A protein surface made largely of β-strands poses two chemical problems for a binder. Exposed backbone groups need hydrogen-bond partners in the proper register, and the side chains between them, some oily and some charged, need neighbours of matching shape and polarity. The target here, a DUF22 domain-containing protein from the Asgard group, presents such a surface to an 84-residue minibinder.

Target sequence: MSEKIYVISCSQDLLSLGMDRLRTAVDGMEERTLSLDWSKVRLVPVIANEKVAFTVGEQQFVPIKPISIPANAVVVQSYYGVNGMGHLSCIGSQEFKRPDEDRTADMSIFQSRIKASVLKGDLLGQVLIVPGKQHA

Starting binder sequence: RRRRRDIFVFIYFDDDGTLSIRVASSDGDEYVDFSFSSSDGVTVDSVDVEVFDDDDSVIVFVRILFRRNGKEFVVFEFVVVLSS

Structure prediction before any mutation:
Amino acid sequence: MSEKIYVISCSQDLLSLGMDRLRTAVDGMEERTLSLDWSKVRLVPVIANEKVAFTVGEQQFVPIKPISIPANAVVVQSYYGVNGMGHLSCIGSQEFKRPDEDRTADMSIFQSRIKASVLKGDLLGQVLIVPGKQHA
Amino acid sequence: RRRRRDIFVFIYFDDDGTLSIRVASSDGDEYVDFSFSSSDGVTVDSVDVEVFDDDDSVIVFVRILFRRNGKEFVVFEFVVVLSS
Repeated sequence: MSEKIYVISCSQDLLSLGMDRLRTAVDGMEERTLSLDWSKVRLVPVIANEKVAFTVGEQQFVPIKPISIPANAVVVQSYYGVNGMGHLSCIGSQEFKRPDEDRTADMSIFQSRIKASVLKGDLLGQVLIVPGKQHA
Repeated sequence: RRRRRDIFVFIYFDDDGTLSIRVASSDGDEYVDFSFSSSDGVTVDSVDVEVFDDDDSVIVFVRILFRRNGKEFVVFEFVVVLSS
């Protein structure tokens, strides 16, 4: 049985109205079924592919060594093995692909706690890649 | 596991232009609070949300399309996995 998911693009003021009003604002969501195989999850290191300089607290895009993501797999942030300089928020691609297509991540968002640079080859963090299958 | 909840995804910009994405349940639990403060030359082009069912969970896939320097695109994704 599916839970319903609502997507709301709203102003800051709407966040103060409480959850009951949120149910009336959502329209047009697509429901699909995806089966994840957690028994085949892979922990994948995310490695910088370029030097990027940061100021304190800055978020930037950091090119990464490519990571192949199979169709219907999902990428989950790992809570283990983090870079001491900062925090890896997510990985992404310079090509637009749908989740049901094979895709390659070659970019990341990293936030530094300090004024420093990441260097090519530095570990930014890790992600979990969970294989999946979409059903109609 | 059969407990039904509605899941909400809030997408908004703060006064300083920071993108905020929050995922919460109808019973008040908050699962994700993502934020991104854009640098010069980076703007948010779109935010897309797709929802997938799994037997044990609901998968909320969030995809953010950025535009760099007016013409380059970068697509980021993150996933919220909600156990039932």

All structures and outcomes come from computational prediction and scoring, without experimental confirmation. Each candidate is compared with the parent sequence, the best design up to that point, and mutations always refer to the binder.

## Candidate 1

F8W with I59E is predicted to bind worse than the starting design. In the parent, F8 lies against target Y6, I8, M19 and R23, while I59 touches target L36. Tryptophan may crowd the first site, and glutamate brings charge beside a leucine at the second. The variant has no reliable pose, so both explanations are inferences.

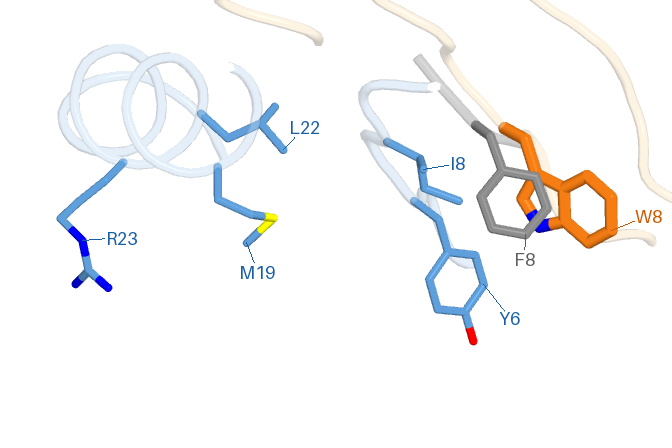
F8W near target Y6, I8, M19 and R23, with the old side chain gray, the new one orange and target residues blue. Each close-up shows one of several predicted models, with close polar atoms joined by dashes; the description keeps to bonds found in a majority of the models.

## Candidate 2

With E77L alone, computed binding goes down. Binder E77, in strand 6, pairs its backbone with target I91 and forms a salt bridge with target R103. Leucine can offer the same backbone groups but has no charge, making loss of the salt bridge the likely cause.

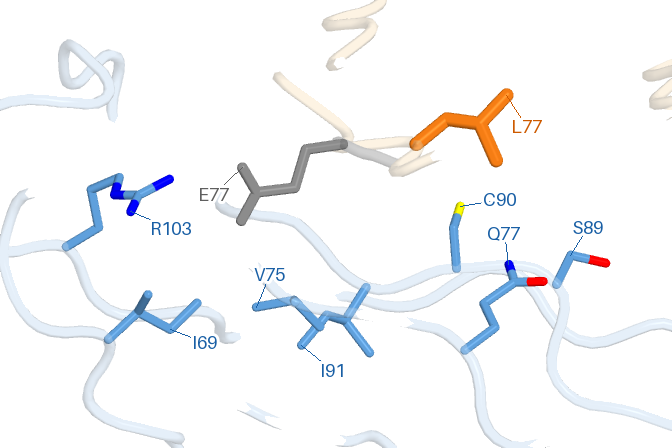
E77L beside target I91 and R103.

## Candidate 3

The pair F73Y and E77S is inferior by the score. Binder F73 only grazes target Q94, whereas serine at 77 gives up the carboxylate facing target R103. The result agrees with candidate 2, although the tyrosine may also contribute.

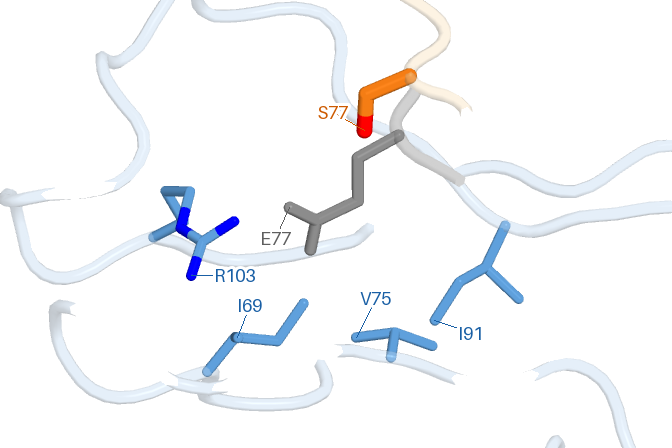
E77S among target I69, V75, I91 and R103.

## Candidate 4

Combining F10I, R63D and V79L is expected to reduce affinity. Binder F10 covers a hydrophobic patch of target C10, L15, M19 and L22, which the smaller isoleucine may fill poorly. Binder R63 rests on target F96 and P99, and V79 on target V74, so any of three altered sites could be responsible.

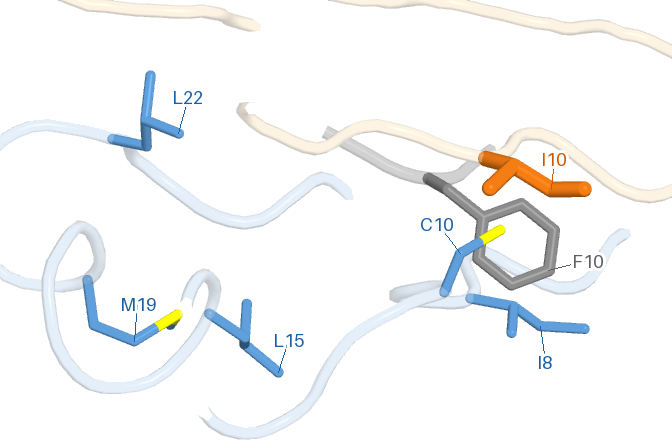
F10I against target C10, L15, M19 and L22.

## Candidate 5

Y12R, I59V and E77N together are predicted to destabilize the complex. The binder loses an aromatic ring against target C10, Q12 and L15, and shortens the side chain touching target L36. Neutral asparagine also cannot reproduce the salt bridge to target R103, a plausible part of the cost.

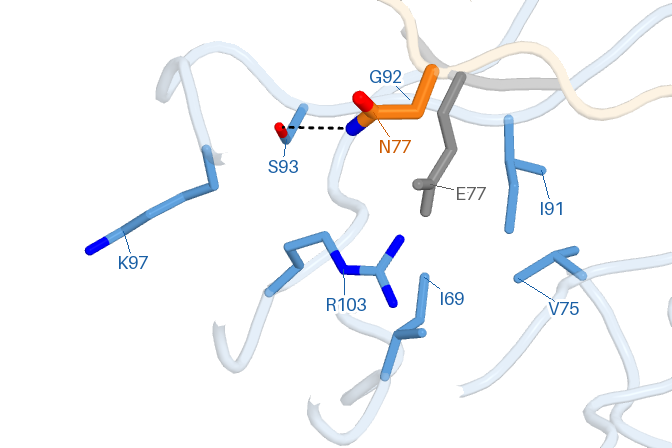
E77N near target I91, K97 and R103.

## Candidate 6

Computed binding falls with S37Q, V75Q and F76L. In the parent, S37 bonds through its backbone to target Q59, V75 leans on target F96, and F76 occupies a pocket lined by target F61, C90 to G92 and M107 to I109. Polar glutamine at 75 or branched leucine at 76 may suit these surfaces poorly.

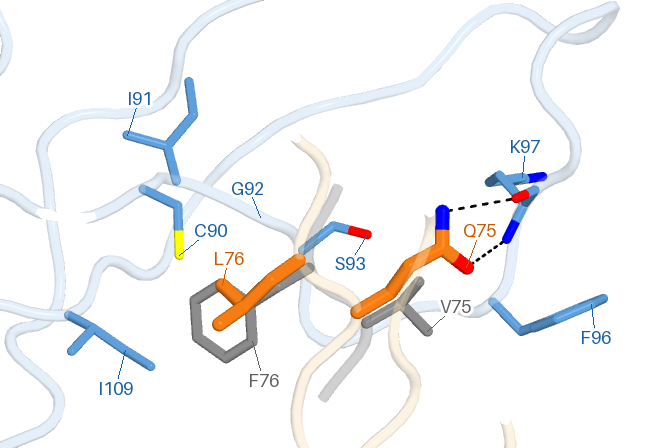
F76L and V75Q with target C90, I91, F96 and I109.

## Candidate 7

D6E with F76M is predicted to bind far better. In strand 1, E6 keeps the salt bridge to target R23 and now rests against that residue instead of target Y6. M76 touches the same pocket residues as phenylalanine did. Nearby, binder F73 gains contact with target F61 and M107, and binder V74 with target S93, although some packing on target I5 and V7 is lost.

Flexible methionine may let strand 6 settle more closely, but the two mutations are not tested separately. Both enter the parent sequence.

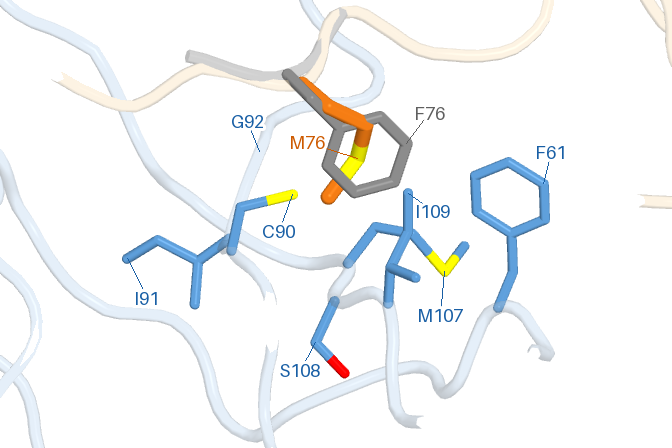
F76M surrounded by target F61, C90, M107 and I109.

## Candidate 8

The set E6D, V42L and R68A is far inferior to the new parent by the score. It shortens the acid that reaches target R23, enlarges a valine touching target F61, and removes an arginine at that ring's fringe. With no dependable model of the complex, the cause remains open.

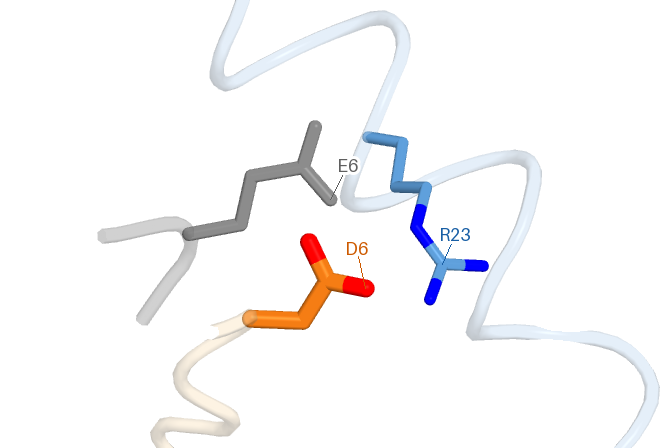
E6D beside target R23, with the variant overlaid on the parent's pose.

## Candidate 9

With I11L, F34L and F61W, computed binding is about unchanged. Binder W61 keeps contact with target P99 and adds target L34 and V74, while binder L34 gives up packing on target C90 and position 11 stays marginal. The pose shifts, losing backbone hydrogen bonds to target Q59 and L34. Gains and losses may cancel, and the parent is retained.

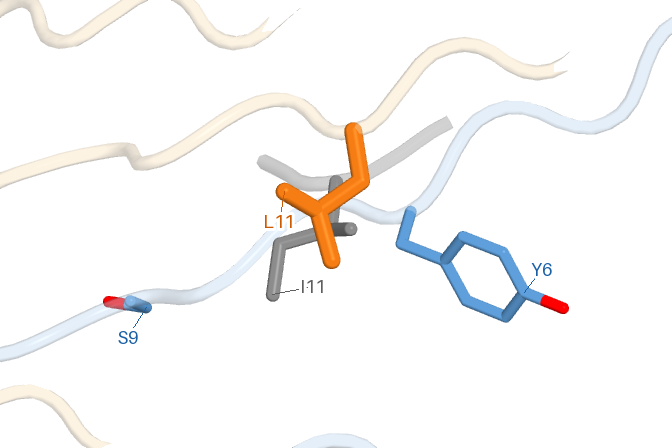
I11L near target Y6 and S9.

## Candidate 10

F34L with M76Y is expected to reduce affinity sharply. Tyrosine brings a rigid ring and a hydroxyl to the largely nonpolar pocket around target F61, M107 and I109. Because F34L is tolerated in candidate 9, suspicion falls mainly on M76Y, though the other mutations there could have masked a cost.

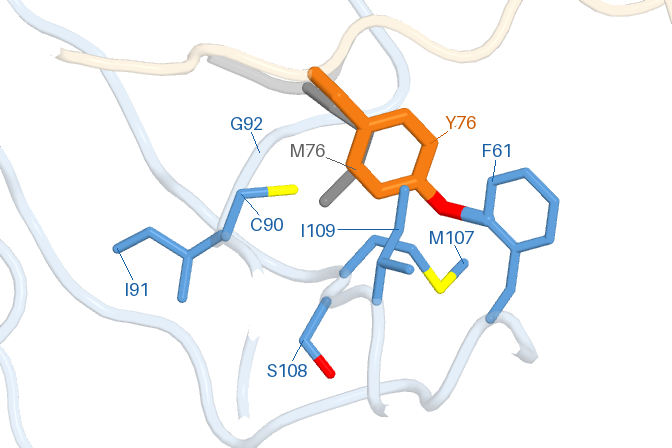
M76Y among target F61, C90, M107 and I109.

## Candidate 11

I11P, R63F and F66L are predicted to destabilize the complex greatly. Proline lacks a backbone NH and may distort strand 1, which runs along the target's first strand. The other mutations remove an arginine that bonds to the backbone of target K97 and a ring lying on target F61 and I109.

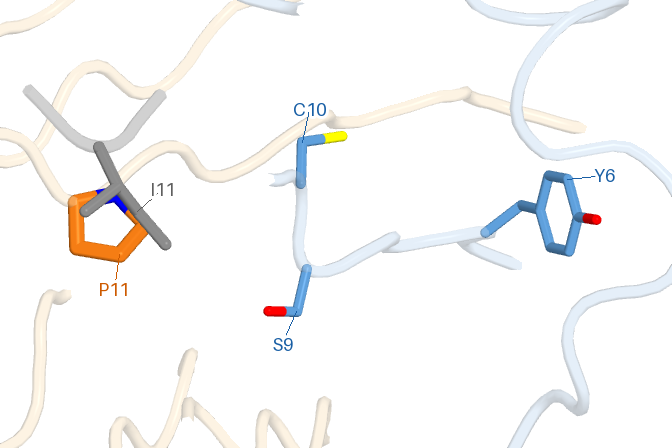
I11P beside target Y6, S9 and C10.

## Candidate 12

Computed binding drops steeply with E72I, V75F and M76F. Binder E72 and V75 both touch target F96, so their replacements reshape one patch while phenylalanine returns to the pocket at 76. Strand 6 may be unable to seat this much added bulk.

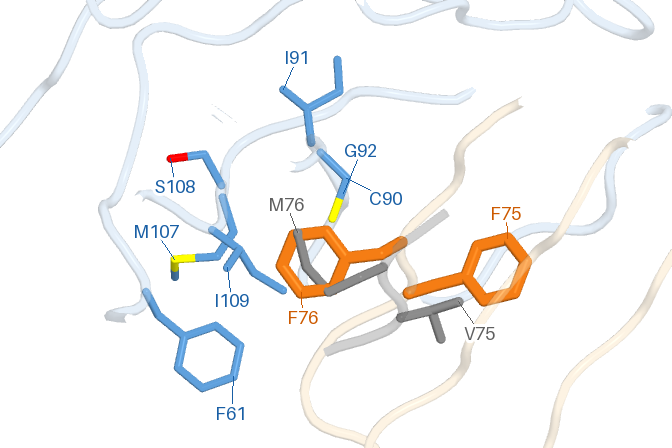
M76F and V75F with target F61, I91, M107 and I109.

## Candidate 13

The variant carrying L65I and E77M is predicted to bind far worse. Isoleucine moves the branch point of a side chain touching target F96. Methionine roughly matches glutamate in length but cannot form a salt bridge with target R103, again suggesting that charge matters here.

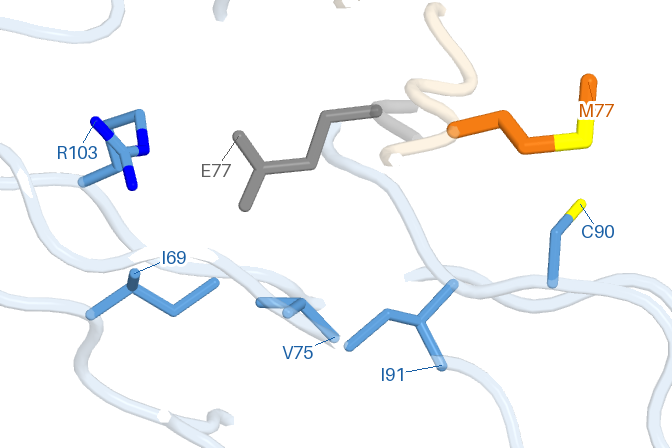
E77M near target V75, I91 and R103.

## Candidate 14

F61Y with V74P is far inferior by the score. Binder Y61 stays on target P99 and adds a hydrogen bond to target R103. P74 retains target F61 and M107 but loses S93 and Q94, and binder strand 4 loses hydrogen bonds to the backbone of target L34 and L36. Proline plausibly distorts strand 6, though its effect is not isolated.

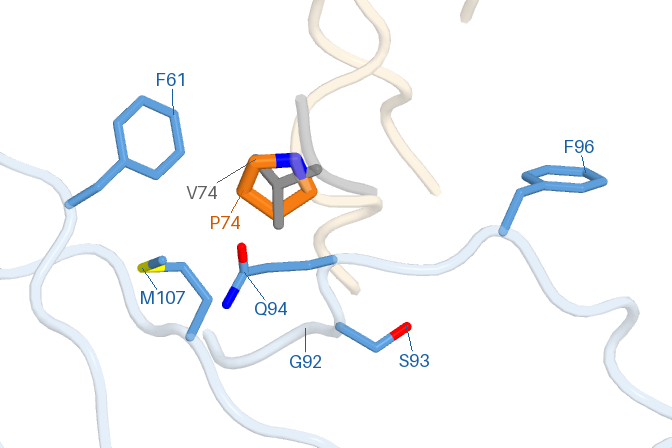
V74P among target F61, S93, Q94 and M107.

## Candidate 15

S39H, D54Q and E77R are expected to reduce affinity greatly. Binder S39, in a loop, has no lasting partner, while D54 lies along target L34 to L36. Arginine at 77 would turn attraction to target R103 into repulsion, the most evident liability of the three.

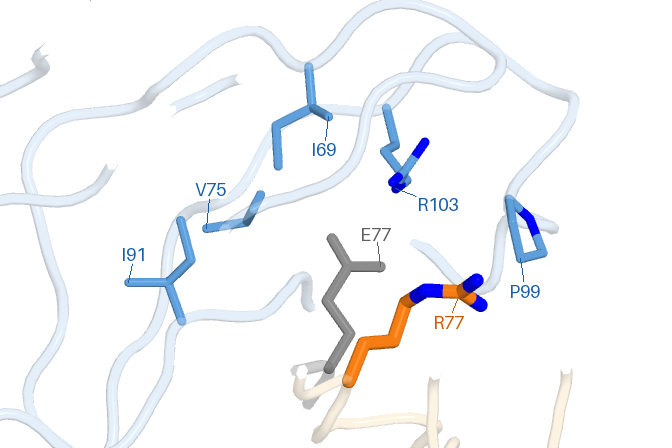
E77R near target I91, P99 and R103, with the variant overlaid on the parent's pose.

## Candidate 16

F52Y leaves predicted binding essentially level. Either ring lies against target R32 and L34, and the added hydroxyl finds no evident partner. Binder V9 regains contact with target V7, but the mutation is not carried forward.

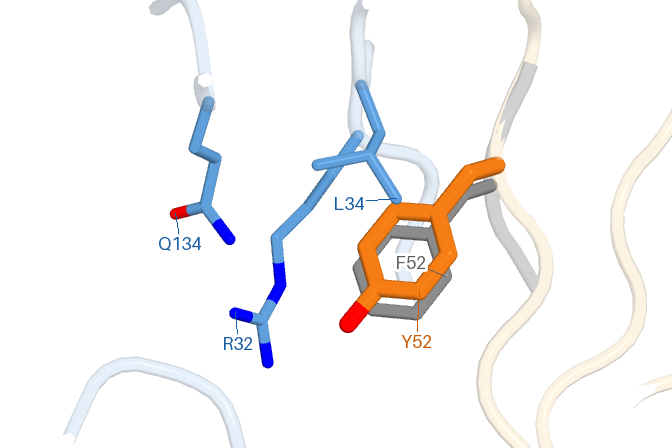
F52Y beside target R32, L34 and Q134.

## Candidate 17

With E72I, V74T and M76F, computed binding goes far down. Threonine puts a hydroxyl where valine meets target F61 and M107, and isoleucine alters the contact with target F96. The result fits a preference for methionine at 76, but E72I accompanies the reversion here as in candidate 12, so their effects cannot be separated.

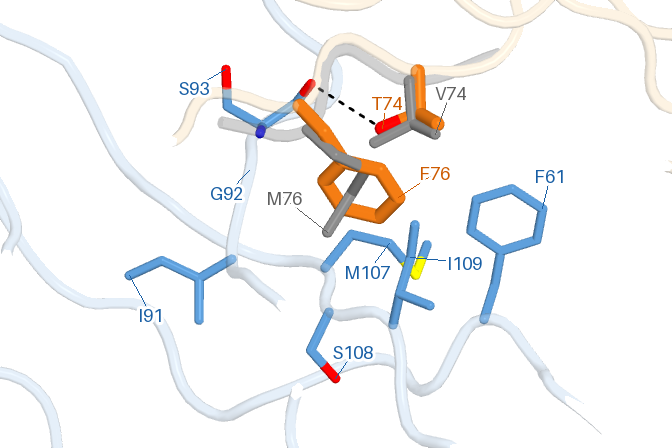
M76F and V74T with target F61, S93, M107 and I109.

## Candidate 18

D53R is predicted to stabilize the complex. The aspartate, in strand 4, sits close to the like charge of target E31. Arginine forms a salt bridge there and a hydrogen bond to the backbone of target M1, while preserving backbone pairing with target R32 and L34. Binder R5 also gains a salt bridge to target E3. Replacing repulsion with attraction probably explains the gain, and R53 joins the parent sequence.

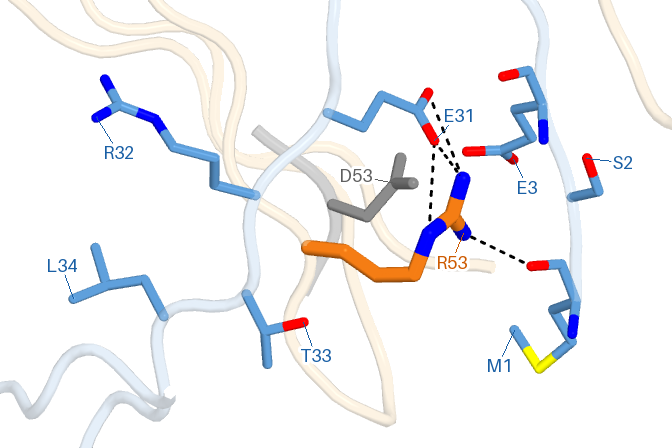
D53R near target M1, E3, E31, R32 and L34.

## Candidate 19

Together, E50Y, V51A and V81I are expected to enhance affinity. Y50 trades salt bridges with target R32 and R98 for a hydrogen bond to R98 and packing on target P99. A51 keeps target I5 and adds M29, though it loses a backbone bond to target R32. I81 reaches target W38, where valine only brushed target V76. The new packing may outweigh the lost polar contacts, but no single mutation can take the credit. All three are kept.

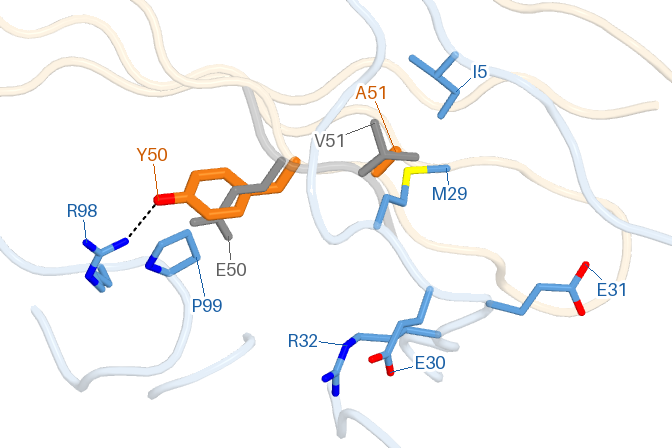
V51A and E50Y with target I5, M29, R32, R98 and P99.

## The resulting design

Candidate 19 is the best design overall and is predicted to bind far better than the start. It carries D6E, E50Y, V51A, D53R, F76M and V81I.

Final binder sequence: RRRRREIFVFIYFDDDGTLSIRVASSDGDEYVDFSFSSSDGVTVDSVDVYAFRDDDSVIVFVRILFRRNGKEFVVMEFVVILSS

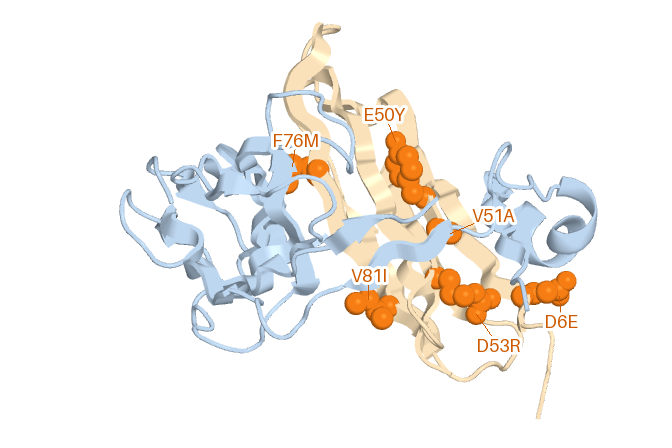
The final complex, with the target pale blue, the binder pale orange and side chains that differ from the start as orange spheres.

The predictions favor a binder that pairs backbones with the target along three stretches. Binder positions 5 to 11 run beside target K4 to C10, position 53 meets target R32 and L34, and positions 75 and 77 meet target S93 and I91. Aromatic side chains cover the adjoining surfaces, with binder F10 and Y12 on target L15, and F36 and F66 on target F61 and I109.

The clearest side-chain preferences, supported by single mutations, concern charge. Position 77 favors glutamate opposite target R103, and every candidate that replaces it fares worse. Position 53 favors arginine near the target's acids, pairing with E31 at first and E3 in the final model. Evidence from combined mutations supports flexible methionine at 76 together with glutamate at 6, and tyrosine at 50 together with alanine at 51 and isoleucine at 81. With the same caution about combined changes, the predictions argue against proline in the pairing strands, aromatic bulk at 75 and 76, and smaller replacements for the rings at 10 and 66.